A helical minibinder against a DUF4352 domain-containing protein

The starting design was a 91-residue minibinder that rested mainly through its first two helices on a DUF4352 domain-containing protein from Phyllobacteriaceae. All structures and outcomes here were computed predictions, not experimental measurements.

Target sequence: MAAQDVAIARDAALTAGYAFSDALGGFRITAMSGLGTRTDPIRLDQQVFSATPSTLVIRATKPINPFAHPKTHATGTLHFDITISNASGLPWTGAEFELQELLGKASVYGDGLSFDQRRTGNYQTVSDRFSDSRQDFEPYDRILFHEGFVDPGETVSFRFLITDLTPAPLFYIQFDPRIPAS

Starting binder: QDEDEEDEEKEERLKKLRKNLKEALELLKEFKKQAHKMDPDDREEGFEILIYKIVKYIFLIEAVENGSDDYDGFEERQQEYYEELLRLFRR

Folding the sequences together gives this model.
């Protein structure tokens, strides 16, 4: 909400030991904060301009150590709370997130980097406008949020957890909204 | 012919899963050595994540070997095993 926040969003050298970038286009990061912990998730506010896929770049900016703390290291465990404004001009009936270690190629669940799939505990994969989600895309790391609707001009939030116990220094999250068939 | 390609894909996937399971087990060993240095909440979460991945790899390997990951009681058995391992490794 300050000029400094906007500048950080453009080239974001952020807390949690990572930088988050909208340099690949199709969306703009408008705010970012948080250590990536369960109680202080990375809060990413975005504006998405198209119903075609857009890709967030995530790069470690601190030494990698999965056993350290996000104030000092890139730990590979990242809680996200992403809020997206639908500026695409089309309504969304679903939203898919895909993890990628190589740009344009889905991460395989067994390669370390993954969306957390636990169904119990004090954390959930949820959205405020999609009432259901599924992650049964073996072997690929994807979450599809569905059973909901986001009109142009509305916002939607998503909460999920990314884990990598052998943390990669660079990875990507693709966002791919679904539009009505007709 | 098509069977040979499916067998090769199956074996390649099993090799990756077994490698990842081995790495996760080694990470669990290292985690136990370093856990006392971690913030308690981070330690608990990291432990839960690591045990879940180990259990998931074990069950994925079973599913690939059997040619099916959609048989009766699979998810329930996975969850029960996960909860049992958490109890055993939490001290």
């Amino acid at each position: 909400m300050a000029a400094q926040d906007v500048a950080i969003a453009r080239d974001a050298a952020l807390t949690a030991g990572y930088a988050f970038s909208d340099a690949l286009g199709g969306f703009r990061i408008t705010a970012m904060s948080g250590l990536g912990t369960r109680t202080d998730p990375i809060r990413l506010d975005q504006q998405v301009f198209s119903a075609t896929p857009s890709t967030l770049v995530i790069r470690a900016t601190k030494p990698i150590n999965p056993f350290a703390h996000p104030k000092t290291h890139a730990t590979g465990t990242l809680h996200f709370d992403i809020t997206i404004s639908n500026a695409s001009g089309l309504p969304w009936t679903g939203a898919e997130f895909e993890l990628q270690e190589l740009l344009g190629k889905a991460s395989v669940y067994g390669d370390g980097l993954s969306f957390d799939q636990r169904r119990t505990g004090n954390y959930q994969t949820v959205s405020d406008r999609f009432s259901d989600s599924r992650q049964d895309f073996e072997p690929y790391d994807r979450i599809l949020f569905h059973e909901g609707f986001v009109d142009p001009g509305e916002t939607v939030s998503f909460r999920f957890l990314i884990t990598d116990l052998t943390p990669a220094p660079l990875f990507y999250i693709q966002f791919d909204p679904r539009i009505p068939a007709s | 012919q098509d069977e040979d390609e499916e067998d090769e894909e199956k074996e390649e996937r099993l090799k990756k899963l077994r490698k990842n399971l081995k790495e996760a087990l080694e990470l669990l060993k290292e985690f136990k050595k370093q856990a006392h240095k971690m913030d308690p909440d981070d330690r608990e979460e990291g432990f839960e994540i690591l045990i879940y991945k180990i259990v998931k790899y074990i069950f994925l390997i079973e599913a690939v070997e059997n040619g099916s990951d959609d048989y009766d009681g699979f998810e329930e058995r996975q969850q029960e095993y996960y909860e049992e391992l958490l109890r055993l490794f939490r001290r």

Helix 1 covered target Phe67 with Glu30, Phe31 and Gln34. Along helix 2, Glu45 met target His79, Glu48 paired with target Arg118, and Lys56, Tyr57 and Leu60 gathered around target Tyr109. Residues belong to the binder unless marked as the target's. Each step modified the working design, the best so far, and only improvements were carried forward.

In step 1, E45L and Q79G shifted predicted binding unfavorably. Glu45 had hydrogen-bonded to target His79, on a strand. Leucine, whose side chain cannot do so, leaned on target Leu161 instead. Gly79 gave up a faint contact with target Thr120 and may have loosened helix 3, so either substitution could have been responsible.

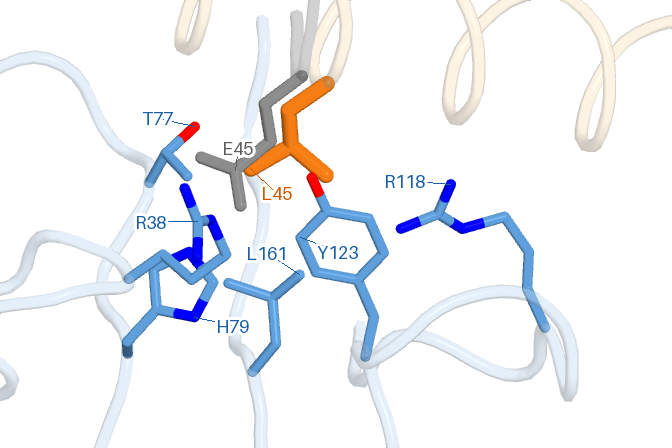
E45L, with the old side chain in gray, the new in orange, and target residues including His79 and Leu161 in blue. The close-ups each come from a single predicted structure, whose polar contacts are dashed; the text counts only contacts that most of the models share.

With E26K and Y52F in step 2, the complex was predicted to be about as stable as before. Position 26 stayed off the interface. Phe52 lay against target Gln117 and Arg118 as tyrosine had, suggesting that the hydroxyl added little.

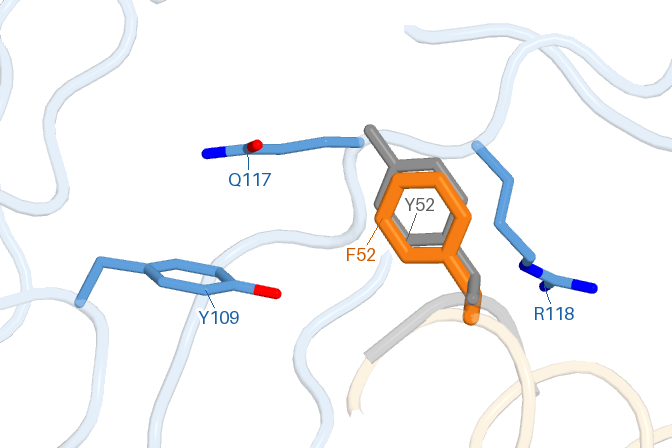
Y52F beside target Tyr109, Gln117 and Arg118.

Step 3, I49A with Y82W, seemed to hurt modelled binding badly. Ile49 had rested on target Thr163, which the short alanine only grazed, while Trp82 pressed more fully on target Arg118 than tyrosine had. A gap at position 49 was a plausible cause, though the substitutions were not tested separately.

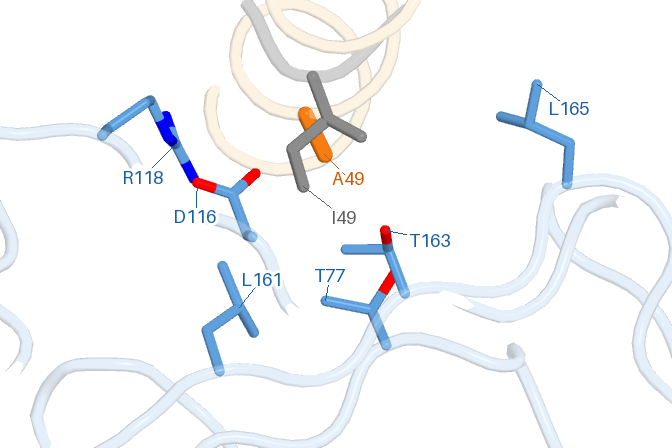
I49A near target Asp116, Arg118 and Thr163.

Once given Q34L and E48K in step 4, the binder was predicted to bind much more loosely. Leu34 still touched target Phe67, but Lys48 lost the salt bridge to target Arg118 and lay against target Thr120. The binder shifted, losing hydrogen bonds to target Ser114 and Gln117. Repulsion between lysine and arginine may have driven the movement.

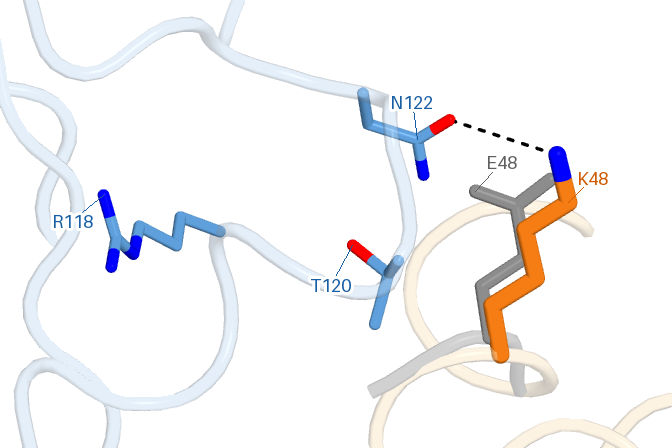
E48K near target Arg118 and Thr120.

Placing E48I and K56R in the working design in step 5 moved predicted binding unfavorably. Ile48 touched target Arg118 but could not pair with its charge. Arg56 lay along target Tyr109 and Phe137 without lysine's hydrogen bond to target Gln117. Either polar loss could have mattered.

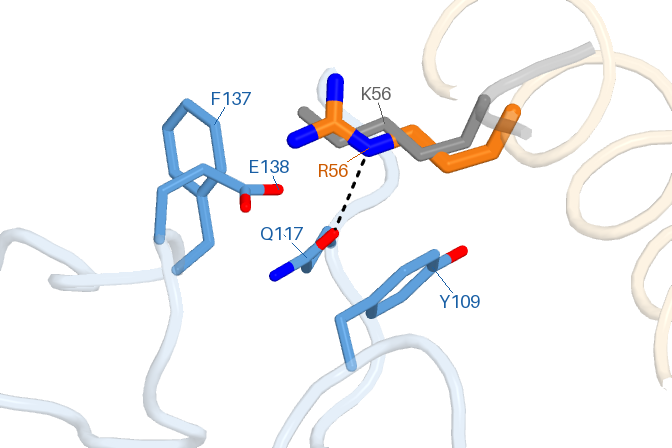
K56R among target Tyr109, Gln117 and Phe137.

When the binder acquired D42M and G46L in step 6, the modelled complex became more stable. Asp42 had only brushed target His69, whereas methionine settled against target His69 and Pro70. Leu46 reached target Phe67, where glycine had offered nothing. Together these helix 2 substitutions probably buried more of the loop's ring-shaped side chains, and both were kept.

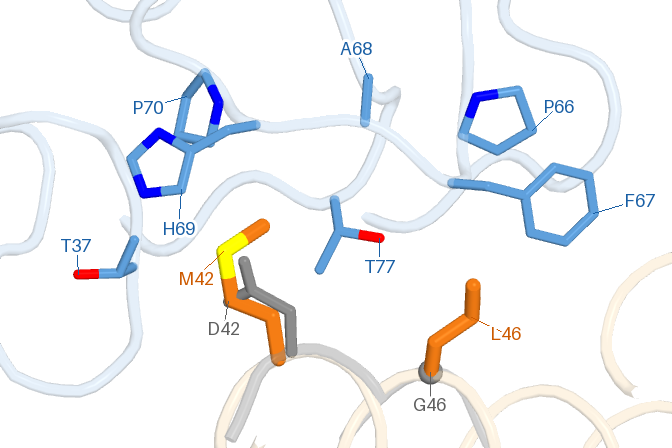
D42M and G46L beside target Phe67, His69 and Pro70.

Step 7, E30Q with D41E, looked neutral for predicted binding. Gln30 stayed against target Phe67. The longer Glu41 gained a salt bridge to target Arg38 without evident benefit, perhaps because water competes well for exposed charges.

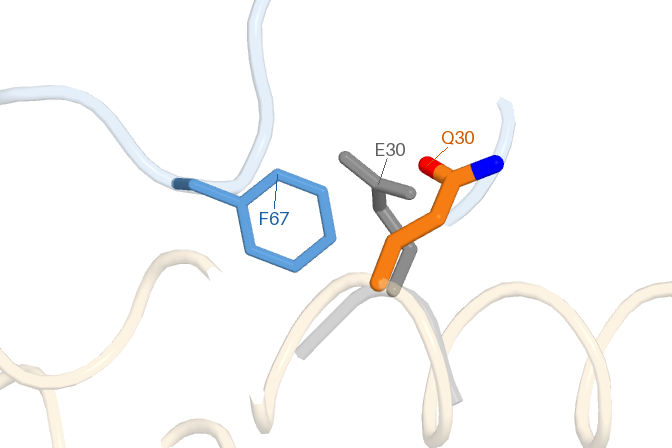
E30Q beside target Phe67.

With Q79N and E83T in step 8, the binder was expected to bind much as before. Asn79 preserved the contact with target Arg119, and position 83 still only skimmed target Thr120.

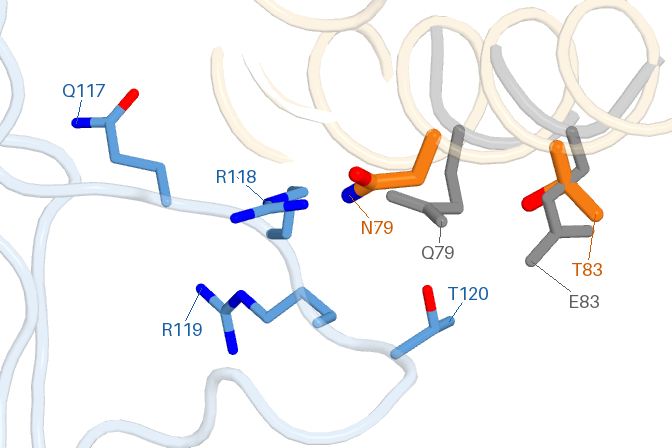
Q79N and E83T near target Arg119 and Thr120.

In step 9, L27N, E30T, E48M and Y71K left predicted binding about where it was. Asn27 traded nonpolar contact with target Leu165 for a hydrogen bond to its backbone, and joined Thr30 against target Phe67. Lys71 let go of target Glu138, and Met48 surrendered the salt bridge to target Arg118. That bridge was apparently dispensable here, although gains elsewhere may have masked its loss.

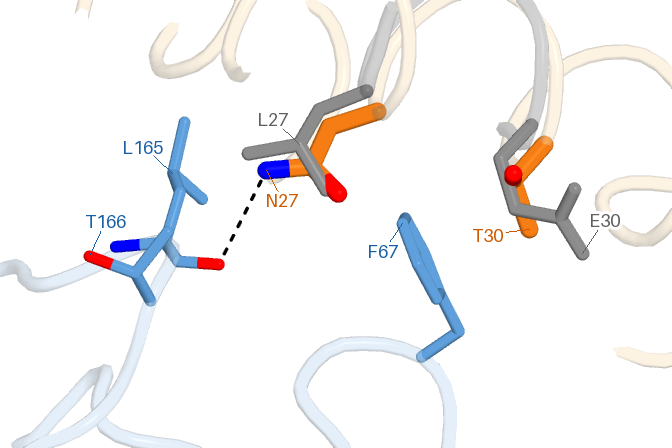
L27N and E30T near target Phe67 and Leu165.

Given N20T and K53Q in step 10, the computed complex remained about as stable. Lys53 had hydrogen-bonded to target Ser114, Thr163 and the backbone of target Gly112, while glutamine retained only the threonine bond. Thr20 bonded to the backbone of target Gly110, which asparagine had been grazing. Either this compensated, or the lysine's network was worth less than it looked.

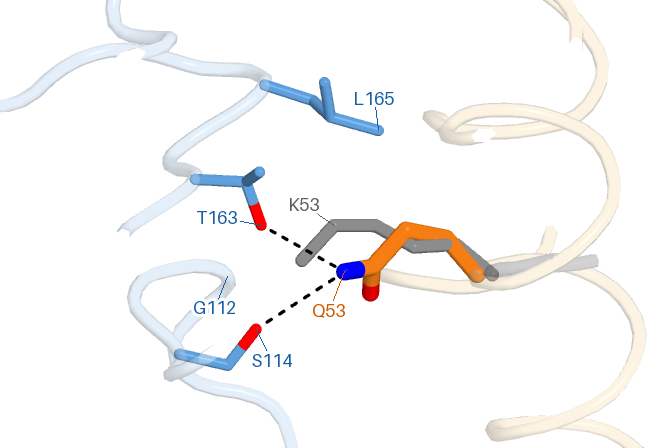
K53Q among target Gly112, Ser114 and Thr163.

Step 11 combined F31L, Y52F, Y71W and E75R, and appeared to help predicted binding. Leu31 and Phe52 kept their predecessors' partners. On helix 3, the broader Trp71 touched target Tyr109 as well as target Glu138. Position 75 switched its salt bridge from target Arg119 to target Glu138 and also met target Asp136, while Glu76 took over the arginine. Better charge matching and aromatic coverage were plausible reasons, though no substitution was isolated. All four were carried forward.

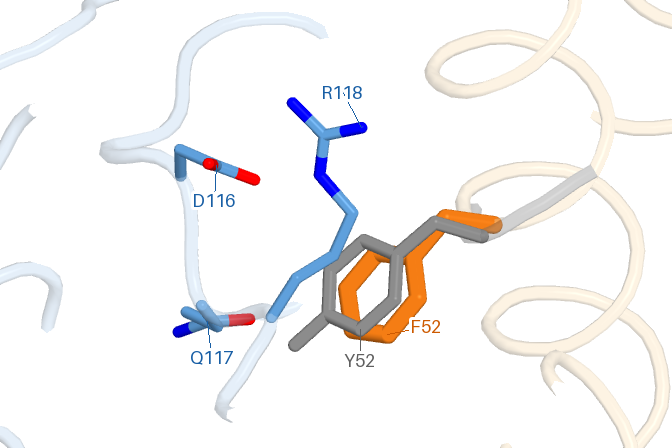
Y52F beside target Asp116, Gln117 and Arg118.

After L27K, E45V, L60I and Y82T in step 12, the binder was predicted to hold far more loosely. Val45 lost the hydrogen bond to target His79, and Thr82 no longer reached target Arg118. These losses seemed likelier causes than Ile60, which stayed on target Tyr109. Lys27 bonded to the backbone of target Leu165, but its charge may have sat poorly beside target Pro66 and Phe67.

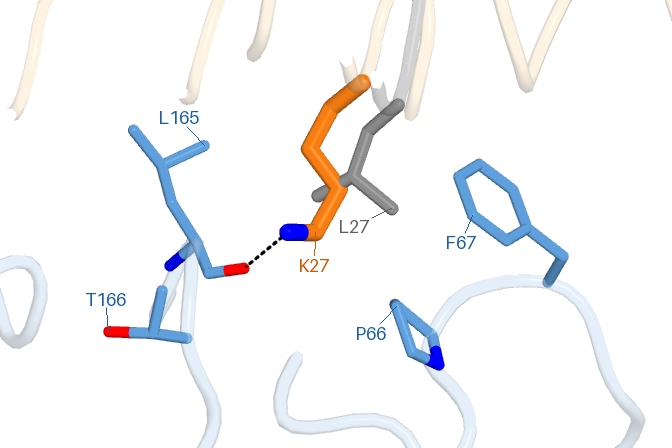
L27K near target Pro66, Phe67 and Leu165.

E30Q and D41E, retried on the updated working design in step 13, left modelled binding essentially unchanged. Gln30 again touched target Phe67. This time Asp41 already paired with target Arg38 and glutamate lost that bridge, again suggesting it mattered little.

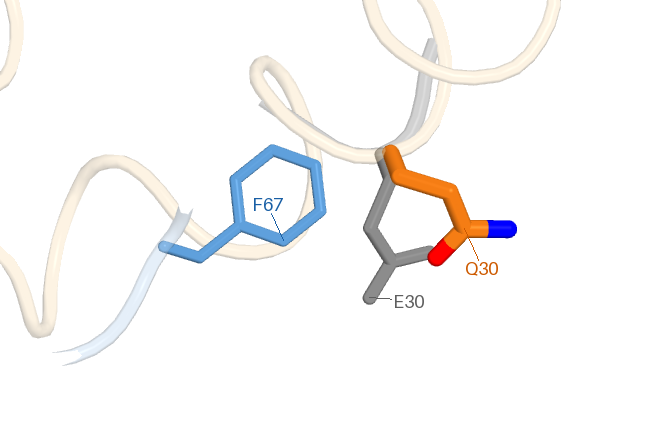
E30Q next to target Phe67.

With Y82N and E83P in step 14, the complex was predicted to be less stable. Tyr82 had lain against target Arg118 and hydrogen-bonded to it, and Glu83 had bonded to target Thr120. Neither replacement held a lasting contact, and proline may also have distorted helix 3.

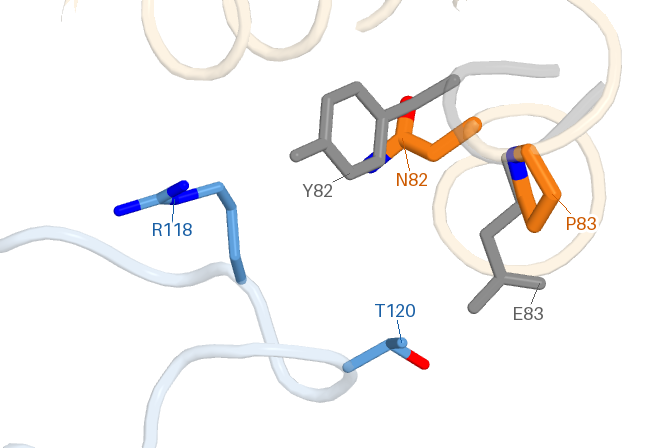
Y82N and E83P near target Arg118 and Thr120.

Step 15, E30F with F52R, appeared to harm computed binding. Phe30 remained on target Phe67, although Gln34 lost contact there. Arg52 gained a salt bridge to target Asp116 but abandoned the ring's seat on target Gln117 and Arg118, which may have been worth more.

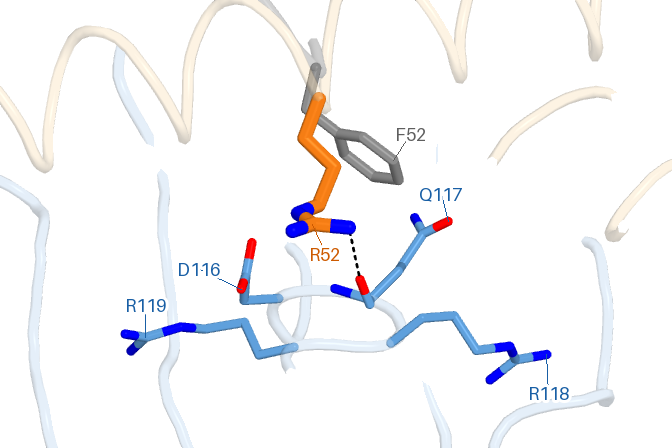
F52R among target Asp116, Gln117 and Arg118.

Carrying A24S and Q79E in step 16, the binder was expected to bind about as before. Ser24 stayed clear of the target, and Glu79 hydrogen-bonded to target Arg119 and Thr120 much as glutamine had. Arg75 lost its bridge to target Glu138 without an evident net cost.

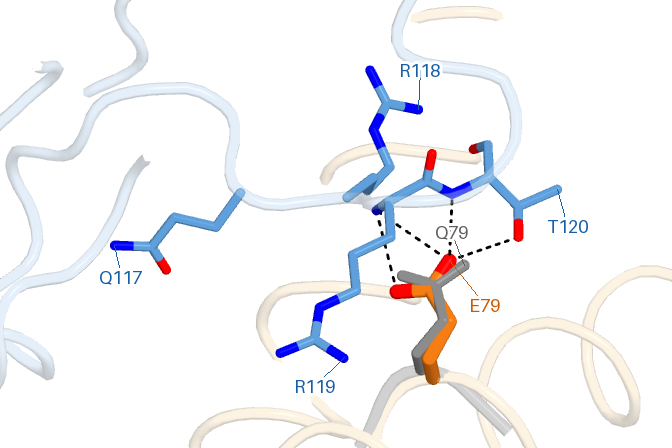
Q79E beside target Arg119 and Thr120.

In step 17, K53A and Q78R shifted predicted binding favorably, and both were kept. Ala53 shed the lysine's hydrogen bonds and merely brushed target Leu165. Position 78 moved its hydrogen bond from target Tyr109 to target Gln117. Meanwhile Lys56 picked up target Ser114, Ile49 reached target Thr77, and Arg13 bonded to the backbone of target Tyr109. Removing the lysine may have spared the cost of burying a charge, but Arg78 could equally have supplied the gain.

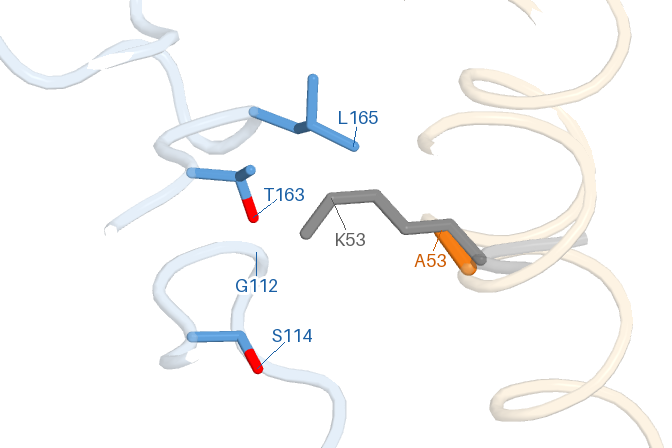
K53A near target Gly112, Ser114, Thr163 and Leu165.

With E23H and D41E in step 18, the modelled complex stayed about as stable. From positions previously out of contact, His23 grazed target Leu165 and Glu41 paired with target Arg38, to no clear advantage.

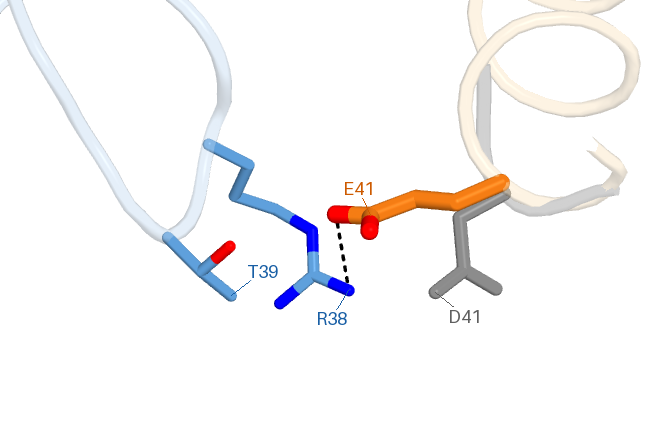
D41E beside target Arg38 and Thr39.

The best design overall came from step 17 and carried F31L, D42M, G46L, Y52F, K53A, Y71W, E75R and Q78R. It was predicted to bind far better than the start, with a confidently modelled interface.

Final binder: QDEDEEDEEKEERLKKLRKNLKEALELLKELKKQAHKMDPDMREELFEILIFAIVKYIFLIEAVENGSDDWDGFRERRQEYYEELLRLFRR

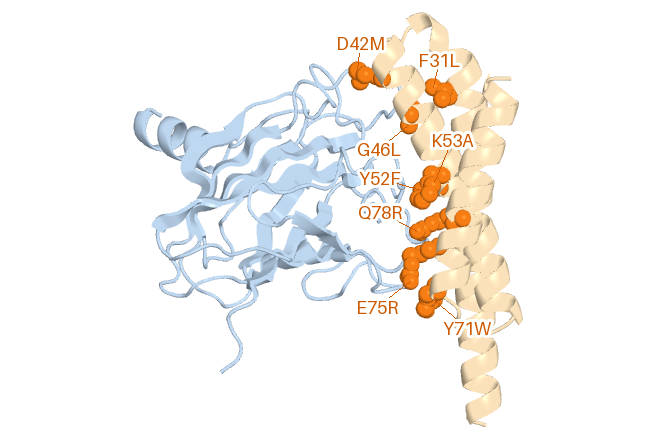
The final complex, with the target in pale blue, the binder in pale orange and side chains that differ from the start as orange spheres.

The predictions favored nonpolar coverage of the target loop from Pro66 to Pro70, supplied by Met42 and Leu46 alongside Leu27 and Leu31. Against the target strands, they favored a hydrogen-bonding glutamate at 45 and a bulky aliphatic residue at 49, while alanine sufficed at 53. Around target Gln117 and Arg118, the preferred set was an aromatic ring at 52 with Glu48, Lys56, Arg78 and Tyr82. Near target Glu138, it was a large aromatic at 71 and a positive charge at 75.

Because substitutions came in groups, these preferences remained inferences. The predictions argued against a positive charge at 48 or 52, a nonpolar residue at 45, shrinking 49 or 82, and glycine or proline in helix 3. They gave little reason to pursue a salt bridge to target Arg38.